# Shaping a minibinder against a peptidase

Our target is a peptidase, or possibly one domain of it. The site we are looking at combines strands bearing hydrophobic side chains with polar loops that carry several positive charges.

Here is the target: MFDIVVNMKYFTLKELTKSSTAEAKKLDNTPDETAIKNLNTLVDNVLDPLRELYGKPIIVTSGYRSPEVNRSVNGATSSQHALGEAADITGGSKEENKKLFDLIKDNLPYDLLINEYDYSWVHVSYRDGRLRKLILTIGK

And here is the starting binder, a helical design of 66 residues: MEERLREIFEKVQTADKEQLEEYANEIEQIFKQISSGGDFPADELEEYAKLADKLRNYIDILLEEQ

Folding the sequences together gives this model.
Amino acid sequence: MFDIVVNMKYFTLKELTKSSTAEAKKLDNTPDETAIKNLNTLVDNVLDPLRELYGKPIIVTSGYRSPEVNRSVNGATSSQHALGEAADITGGSKEENKKLFDLIKDNLPYDLLINEYDYSWVHVSYRDGRLRKLILTIGK
Amino acid sequence: MEERLREIFEKVQTADKEQLEEYANEIEQIFKQISSGGDFPADELEEYAKLADKLRNYIDILLEEQ
Repeated sequence: MFDIVVNMKYFTLKELTKSSTAEAKKLDNTPDETAIKNLNTLVDNVLDPLRELYGKPIIVTSGYRSPEVNRSVNGATSSQHALGEAADITGGSKEENKKLFDLIKDNLPYDLLINEYDYSWVHVSYRDGRLRKLILTIGK
Repeated sequence: MEERLREIFEKVQTADKEQLEEYANEIEQIFKQISSGGDFPADELEEYAKLADKLRNYIDILLEEQ
């Protein structure tokens, strides 16, 4: 049909699909074409602009999770990670994660933006055509 | 998810320590469902997150009183 163009500036498909859980449990974490398209959309609209605003490296702690990987970490069946629509990110500390959270909140589009476990990481999602623009705080 | 949160809310005041720890674990699983986003309407996700967070904090208070 057509090849999916990867146009990421600061991120790579490899790091967005890297999973230590998949490596440890020998699970396949290869995204399909739809997930790759969604990851490109997430990076183009959120992660690359965020990296430019933040000015420092951003670590993706969890990006795409195949259905098998998602199940192994007790993720919900309908997880946006399983669709390539979400990433968990960190700047290396709770203080840096709050900066990342605030930069997204104040400057960038998002479907769901979550402060997880007192800024232990930041969850952000993006779905073209459906942005709920919801901010949540989850965990202690 | 709503039904389980209501059930936990009703039972938490009479729960022993082991039951409270089980409820805490169930709420942690509910947090994963909320953070997944899924296809829930925004108002439902916000409501579930607030209730789950309140219950999770309350369970910690009860456990500290053990």

Every structure and every effect on binding you will meet is computed by a predictive model, and none is measured.

The binder presents its second helix, its third helix and the loop between them, residues 37 to 40. That loop lies against target R127, R130 and R132, while the third helix rests on target L134 and L136. Each round makes one change to the working design, meaning the best design so far.

## Round 1: Q33->E

Where Q33->E is made, the binder's predicted affinity slips. Q33, in the second helix, rests against target A76. Glutamate has much the same shape but adds a negative charge, which may be unwelcome beside a small nonpolar residue. The variant cannot be placed reliably on the target, so that remains an inference. We keep Q33.

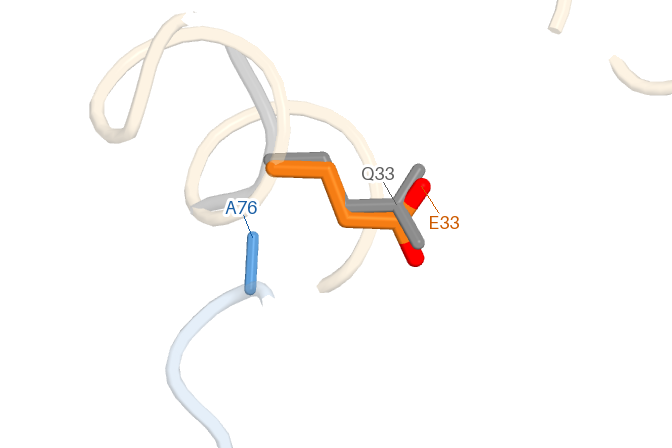
Q33->E is overlaid on the earlier design's pose near target A76, with the old side chain gray, the new one orange and the target blue. These views use one predicted model apiece and draw its polar contacts as dashes; the text follows the consensus of the predictions, so the two can differ.

## Round 2: A42->P

The computed outcome of A42->P is a less stable complex. A42 sits early in the third helix, touching target R132 and L134. Proline restricts the backbone and adds a ring, which could disturb that close fit, though we have no dependable structure to check. Alanine stays.

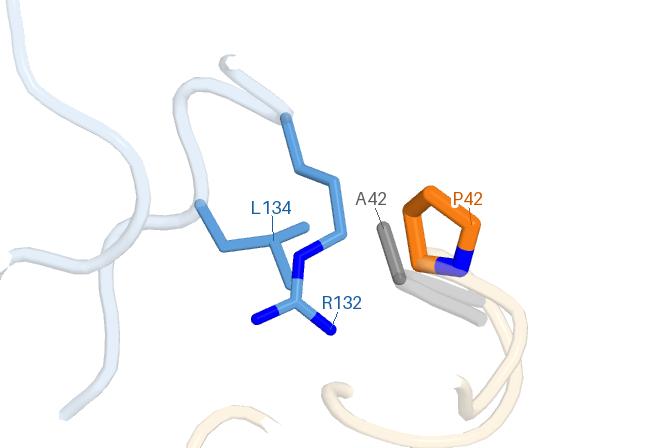
A42->P is shown with target R132 and L134.

## Round 3: K32->P

K32->P may, by prediction, make the binder less potent at binding than the working design. K32, in the second helix, hydrogen-bonds to the backbone of target V73 and leans on N74. The variant's position is uncertain, but proline lacks lysine's reach and tends to kink a helix, and either could explain the loss. We drop this change.

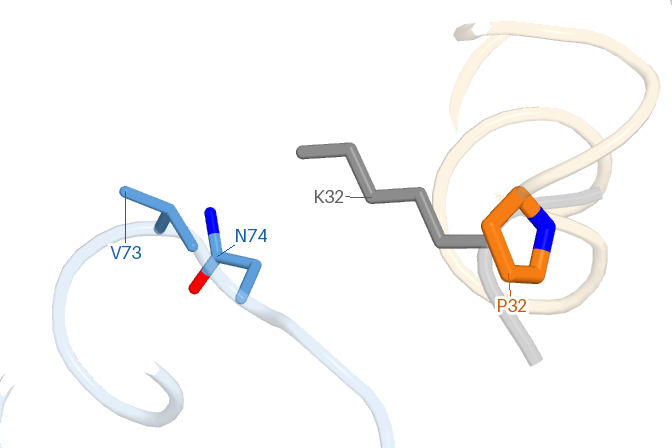
K32->P is overlaid on the earlier design's pose beside target V73 and N74.

## Round 4: D60->E

Taken on its own, D60->E appears to disfavor binding in the prediction. D60, far along the third helix, lies against target K140 and forms a salt bridge with it. Glutamate keeps the charge, so the extra length and flexibility may be the trouble, although its contacts cannot be assigned with confidence. We keep D60.

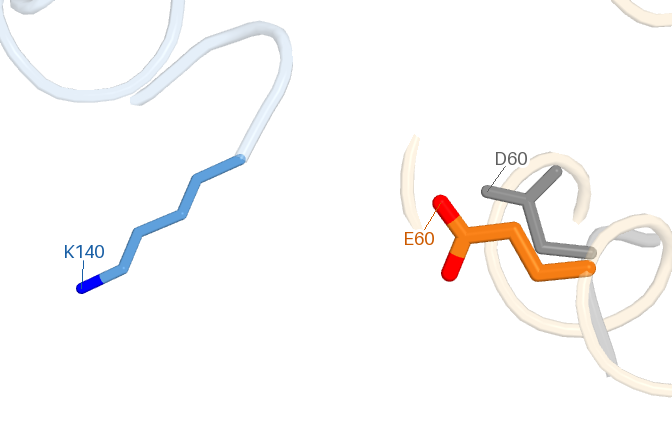
D60->E is shown with target K140.

## Round 5: K32->R

For the binder carrying K32->R, predicted association is favored over the working design. Lysine's contacts with target V73 and N74 give way to a salt bridge between arginine and target E116. Elsewhere, binder D60 stops resting against target K140. Arginine's long side chain ends in a broad charged group well suited to a carboxylate, and that pairing plausibly outweighs the losses. R32 joins the working design.

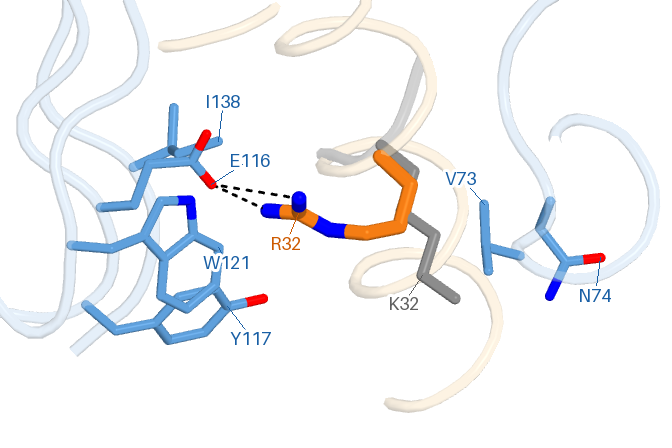
K32->R is shown among target V73, N74, E116, Y117, W121 and I138.

## Round 6: G38->A

Where G38->A is made, modelled affinity falls. We are now in the binder's loop, where the backbone of G38 hydrogen-bonds to target R132. Glycine can adopt backbone angles that are costly for other residues, so even a methyl group may strain the turn. No trustworthy placement emerges for the variant, and glycine stays.

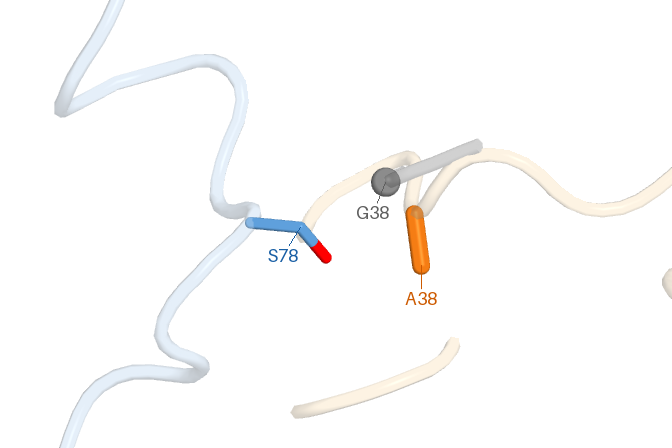
G38->A is shown beside target S78.

## Round 7: G37->A

The predicted outcome of G37->A is a greatly destabilized complex. This neighboring loop glycine also hydrogen-bonds through its backbone to target R132. With alanine, it is unclear how the binder sits. The size of the loss suggests that this position has very little tolerance for a side chain. We keep G37.

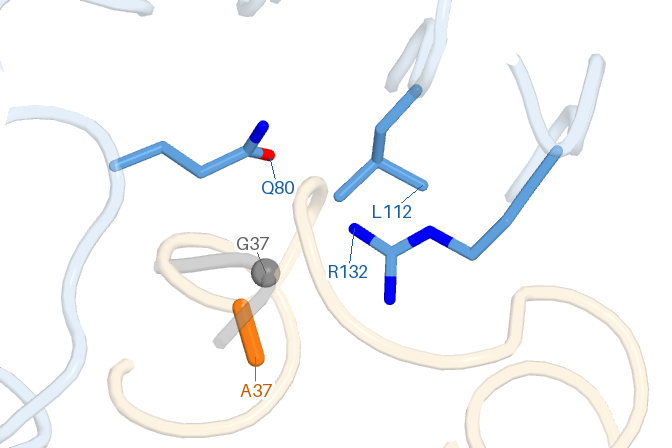
G37->A is overlaid on the earlier design's pose with target Q80, L112 and R132.

## Round 8: A49->V

A49->V is expected to leave the binder less potent at binding than the working design. A49, in the third helix, only grazes target L136 and I138, so you might think a larger hydrophobic group would help. But valine branches close to the backbone and suits helices less well than alanine. That is a possible cause, with no reliable structure to confirm it. A49 stays.

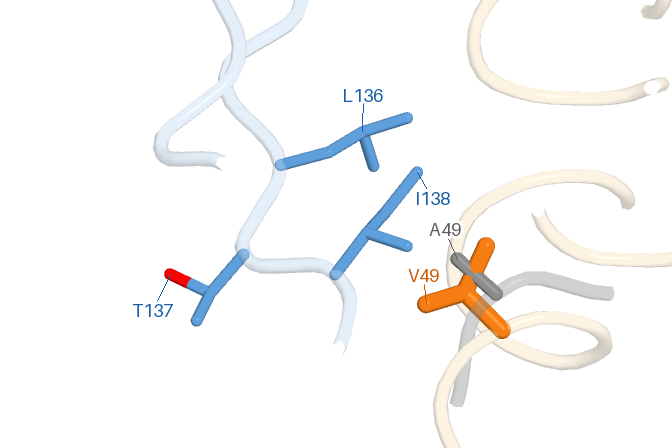
A49->V is shown with target L136, T137 and I138.

## Round 9: S36->D

Taken on its own, S36->D appears to favor predicted binding strongly. At the end of the second helix, serine touches target S79 and shares a backbone hydrogen bond with Q80. Aspartate forms a salt bridge with target R65, hydrogen-bonds to S79 and the backbone of A76, and nestles against both of those residues.

Nearby, binder S35 bonds to target H123 through its side chain in place of its backbone, binder D39 meets target S78, and binder G38 loses its bond to target R132. The likely source of the gain is a short carboxylate finding a positive charge and hydrogen-bond donors together. We carry D36 forward with R32.

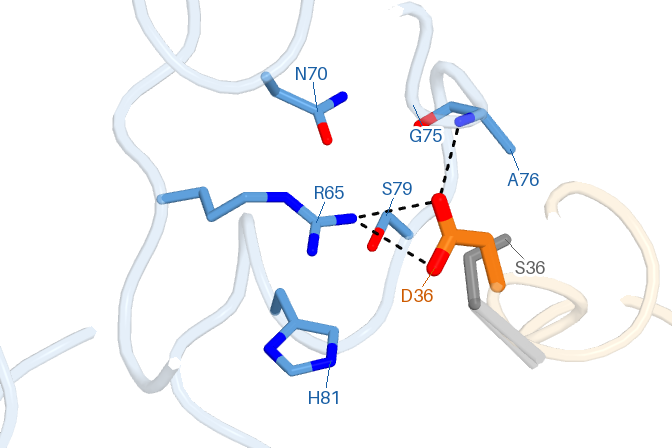
S36->D is shown among target R65, N70, G75, A76, S79 and H81.

## Round 10: G37->A

For the binder carrying G37->A, now alongside D36, computed association is heavily disfavored relative to the working design. Alanine retains glycine's backbone bond to target R132. Binder S35, however, loses its side-chain hydrogen bonds to target E116 and H123, while backbone bonds appear from S35 to H123 and from binder D36 to target Q80. The methyl group may shift the end of the helix, though these exchanges hardly account for so large a loss. Glycine stays.

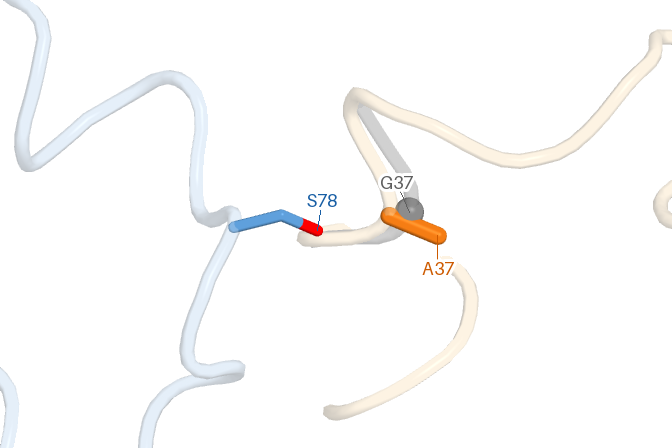
G37->A is shown beside target S78.

## Round 11: R32->K

Where R32->K restores the starting residue, predicted affinity slips. The salt bridge to target E116 disappears, and lysine returns to the backbone of target V73. Binder S35 also loses its hydrogen bond to target H123. So arginine is preferred with either serine or aspartate at position 36, which supports the idea that reaching E116 helps. We keep R32.

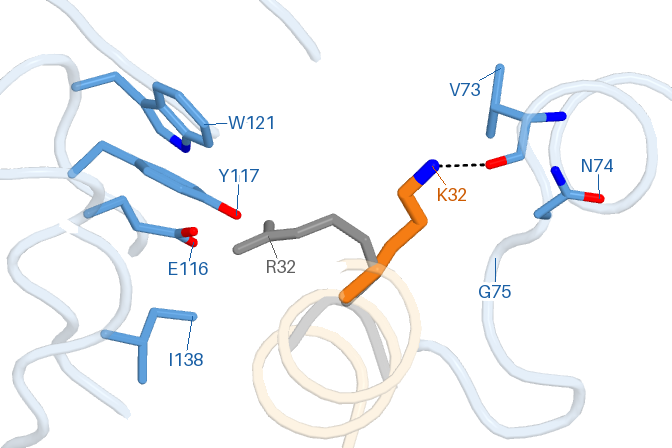
R32->K is shown among target V73, N74, G75, E116, Y117, W121 and I138.

## Round 12: G38->A

The modelled outcome of G38->A, this time with D36 present, is a less stable complex. Glycine's backbone hydrogen bond to target R130 is lost, and alanine merely brushes target S78 and R132. Binder D39 loses contact with S78, although binder S35 gains a backbone bond to target H123. The loop seems to fit less well with a side chain here, and G38 stays.

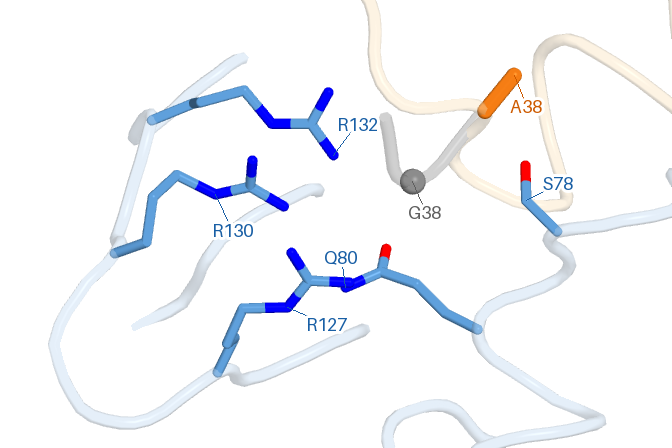
G38->A is shown with target S78, Q80, R127, R130 and R132.

## Round 13: D39->E

D39->E is predicted to render the binder far less potent at binding than the working design. In the loop, aspartate lies against target S78 and pairs with target R127. Glutamate keeps the salt bridge but loses the S78 contact, and binder S35 loses its hydrogen bond to target H123. Notice that matching charge is not enough: the longer side chain may hold the loop in a poorer position. We keep D39.

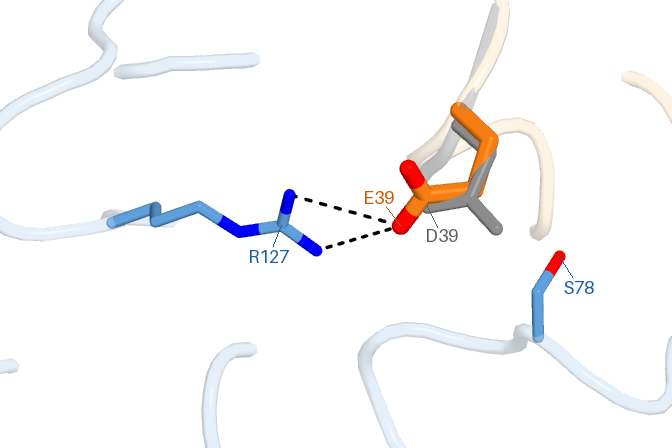
D39->E is shown with target S78 and R127.

## Round 14: D36->T

By itself, D36->T appears to disfavor computed binding severely. Aspartate ties the end of the second helix to target R65, A76 and S79, whereas the threonine variant has no dependable placement. Threonine can hydrogen-bond, but it is branched and uncharged, so it probably cannot reproduce that network. D36 stays.

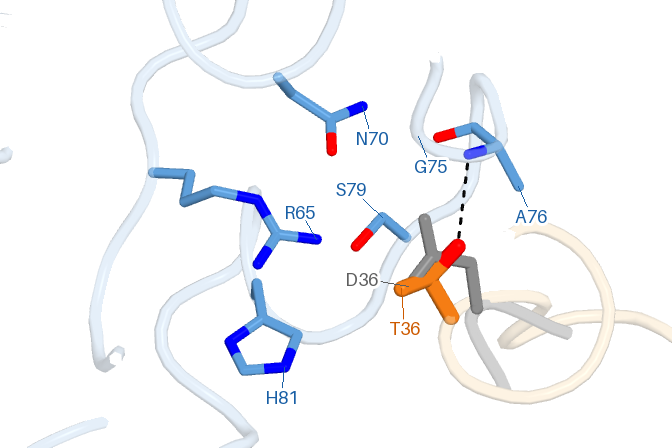
D36->T is shown among target R65, N70, G75, A76, S79 and H81.

## Round 15: G38->W

For the binder carrying G38->W, predicted association is strongly disfavored relative to the working design. Glycine brings the loop backbone close enough to bond to target R130. We cannot say where tryptophan settles, but its large ring would plausibly crowd this approach, consistent with the smaller penalty for alanine. We keep glycine.

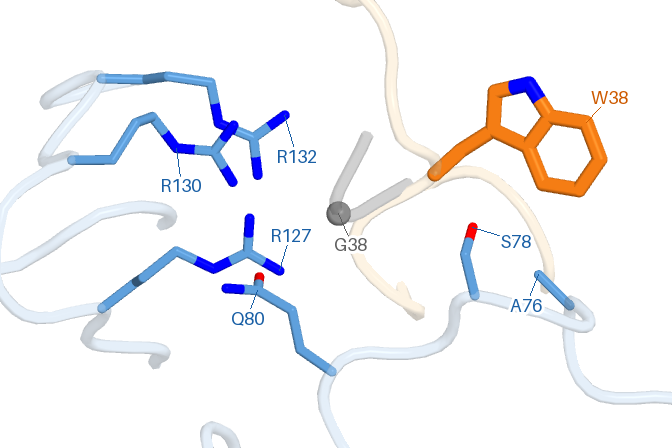
G38->W is shown with target A76, S78, Q80, R127, R130 and R132.

## Round 16: D36->L

Where D36->L is made, expected affinity drops sharply. Leucine branches much as aspartate does, but its side chain offers neither a charge for target R65 nor hydrogen bonds for A76 and S79. Its bound arrangement is uncertain. Since serine, threonine and leucine all trail aspartate, the carboxylate seems to be what matters, and D36 stays.

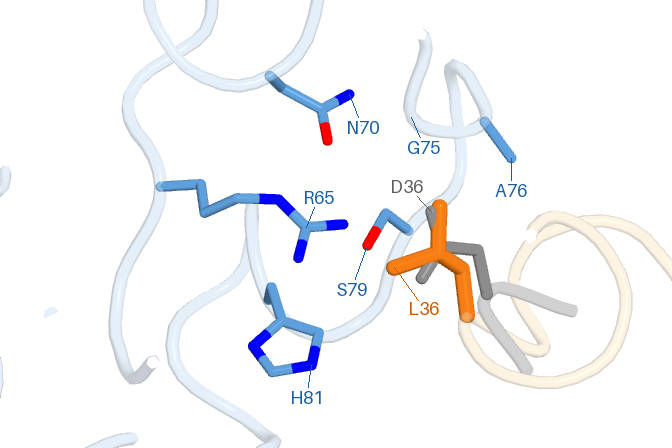
D36->L is overlaid on the earlier design's pose among target R65, N70, G75, A76, S79 and H81.

## Round 17: F40->P

The predicted outcome of F40->P is a more stable complex. Both residues hydrogen-bond to target R132 through the loop backbone, so the aromatic ring appears dispensable. Binder D36 gains a backbone bond to target Q80, binder S35 switches from side chain to backbone in bonding target H123, and binder L45 loses contact with target L136. Proline may hold the loop in a suitable shape, though the contacts alone do not establish why it helps. We carry P40 forward.

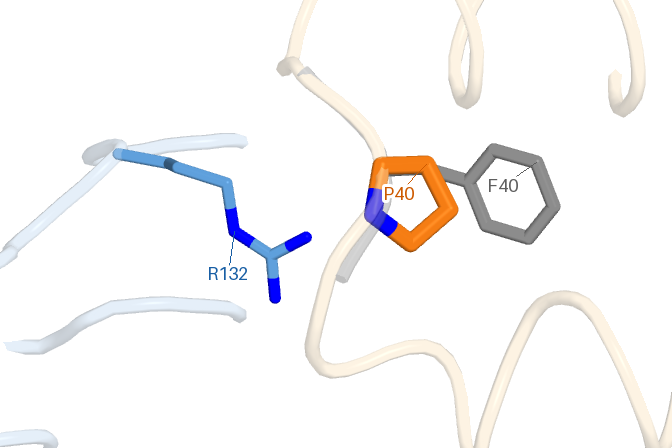
F40->P is shown beside target R132.

## The design with K32->R, S36->D and F40->P

The best design overall combines these three changes. It is predicted to bind far better than the start, and its interface is modelled with confidence.

Here is its sequence: MEERLREIFEKVQTADKEQLEEYANEIEQIFRQISDGGDPPADELEEYAKLADKLRNYIDILLEEQ

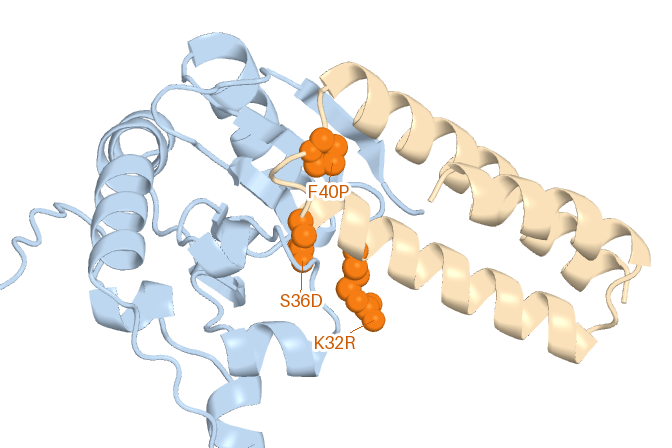
The whole final complex shows the target in pale blue, the binder in pale orange and the side chains that differ from the start as orange spheres.

## What this target wants from a binder

Above all, the predictions favor a compact, acidic turn. They favor aspartate at binder position 36, facing target R65, A76 and S79, and aspartate at 39, facing target R127 and S78. Between these they favor glycines at 37 and 38, whose backbones meet the target's arginines, and they prefer proline to phenylalanine at 40.

At binder position 32, they prefer arginine to lysine. Its salt bridge to target E116 is absent from the final model, where binder S35 bonds to E116, so that explanation stays tentative.

Around the turn, binder F31 and I34 cover target I138, while binder A42, L45, E46 and A49 lie along the patch formed by target L112, L134 and L136. Of these positions, only 42 and 49 are varied here, and alanine is preferred in both comparisons.

The predictions argue against side chains at 37 or 38, uncharged replacements at 36, glutamate at 33, 39 or 60, proline at helical positions 32 or 42, and valine at 49. What they favor is complementary charge on side chains of fitting length, with a loop that can lie close to the target.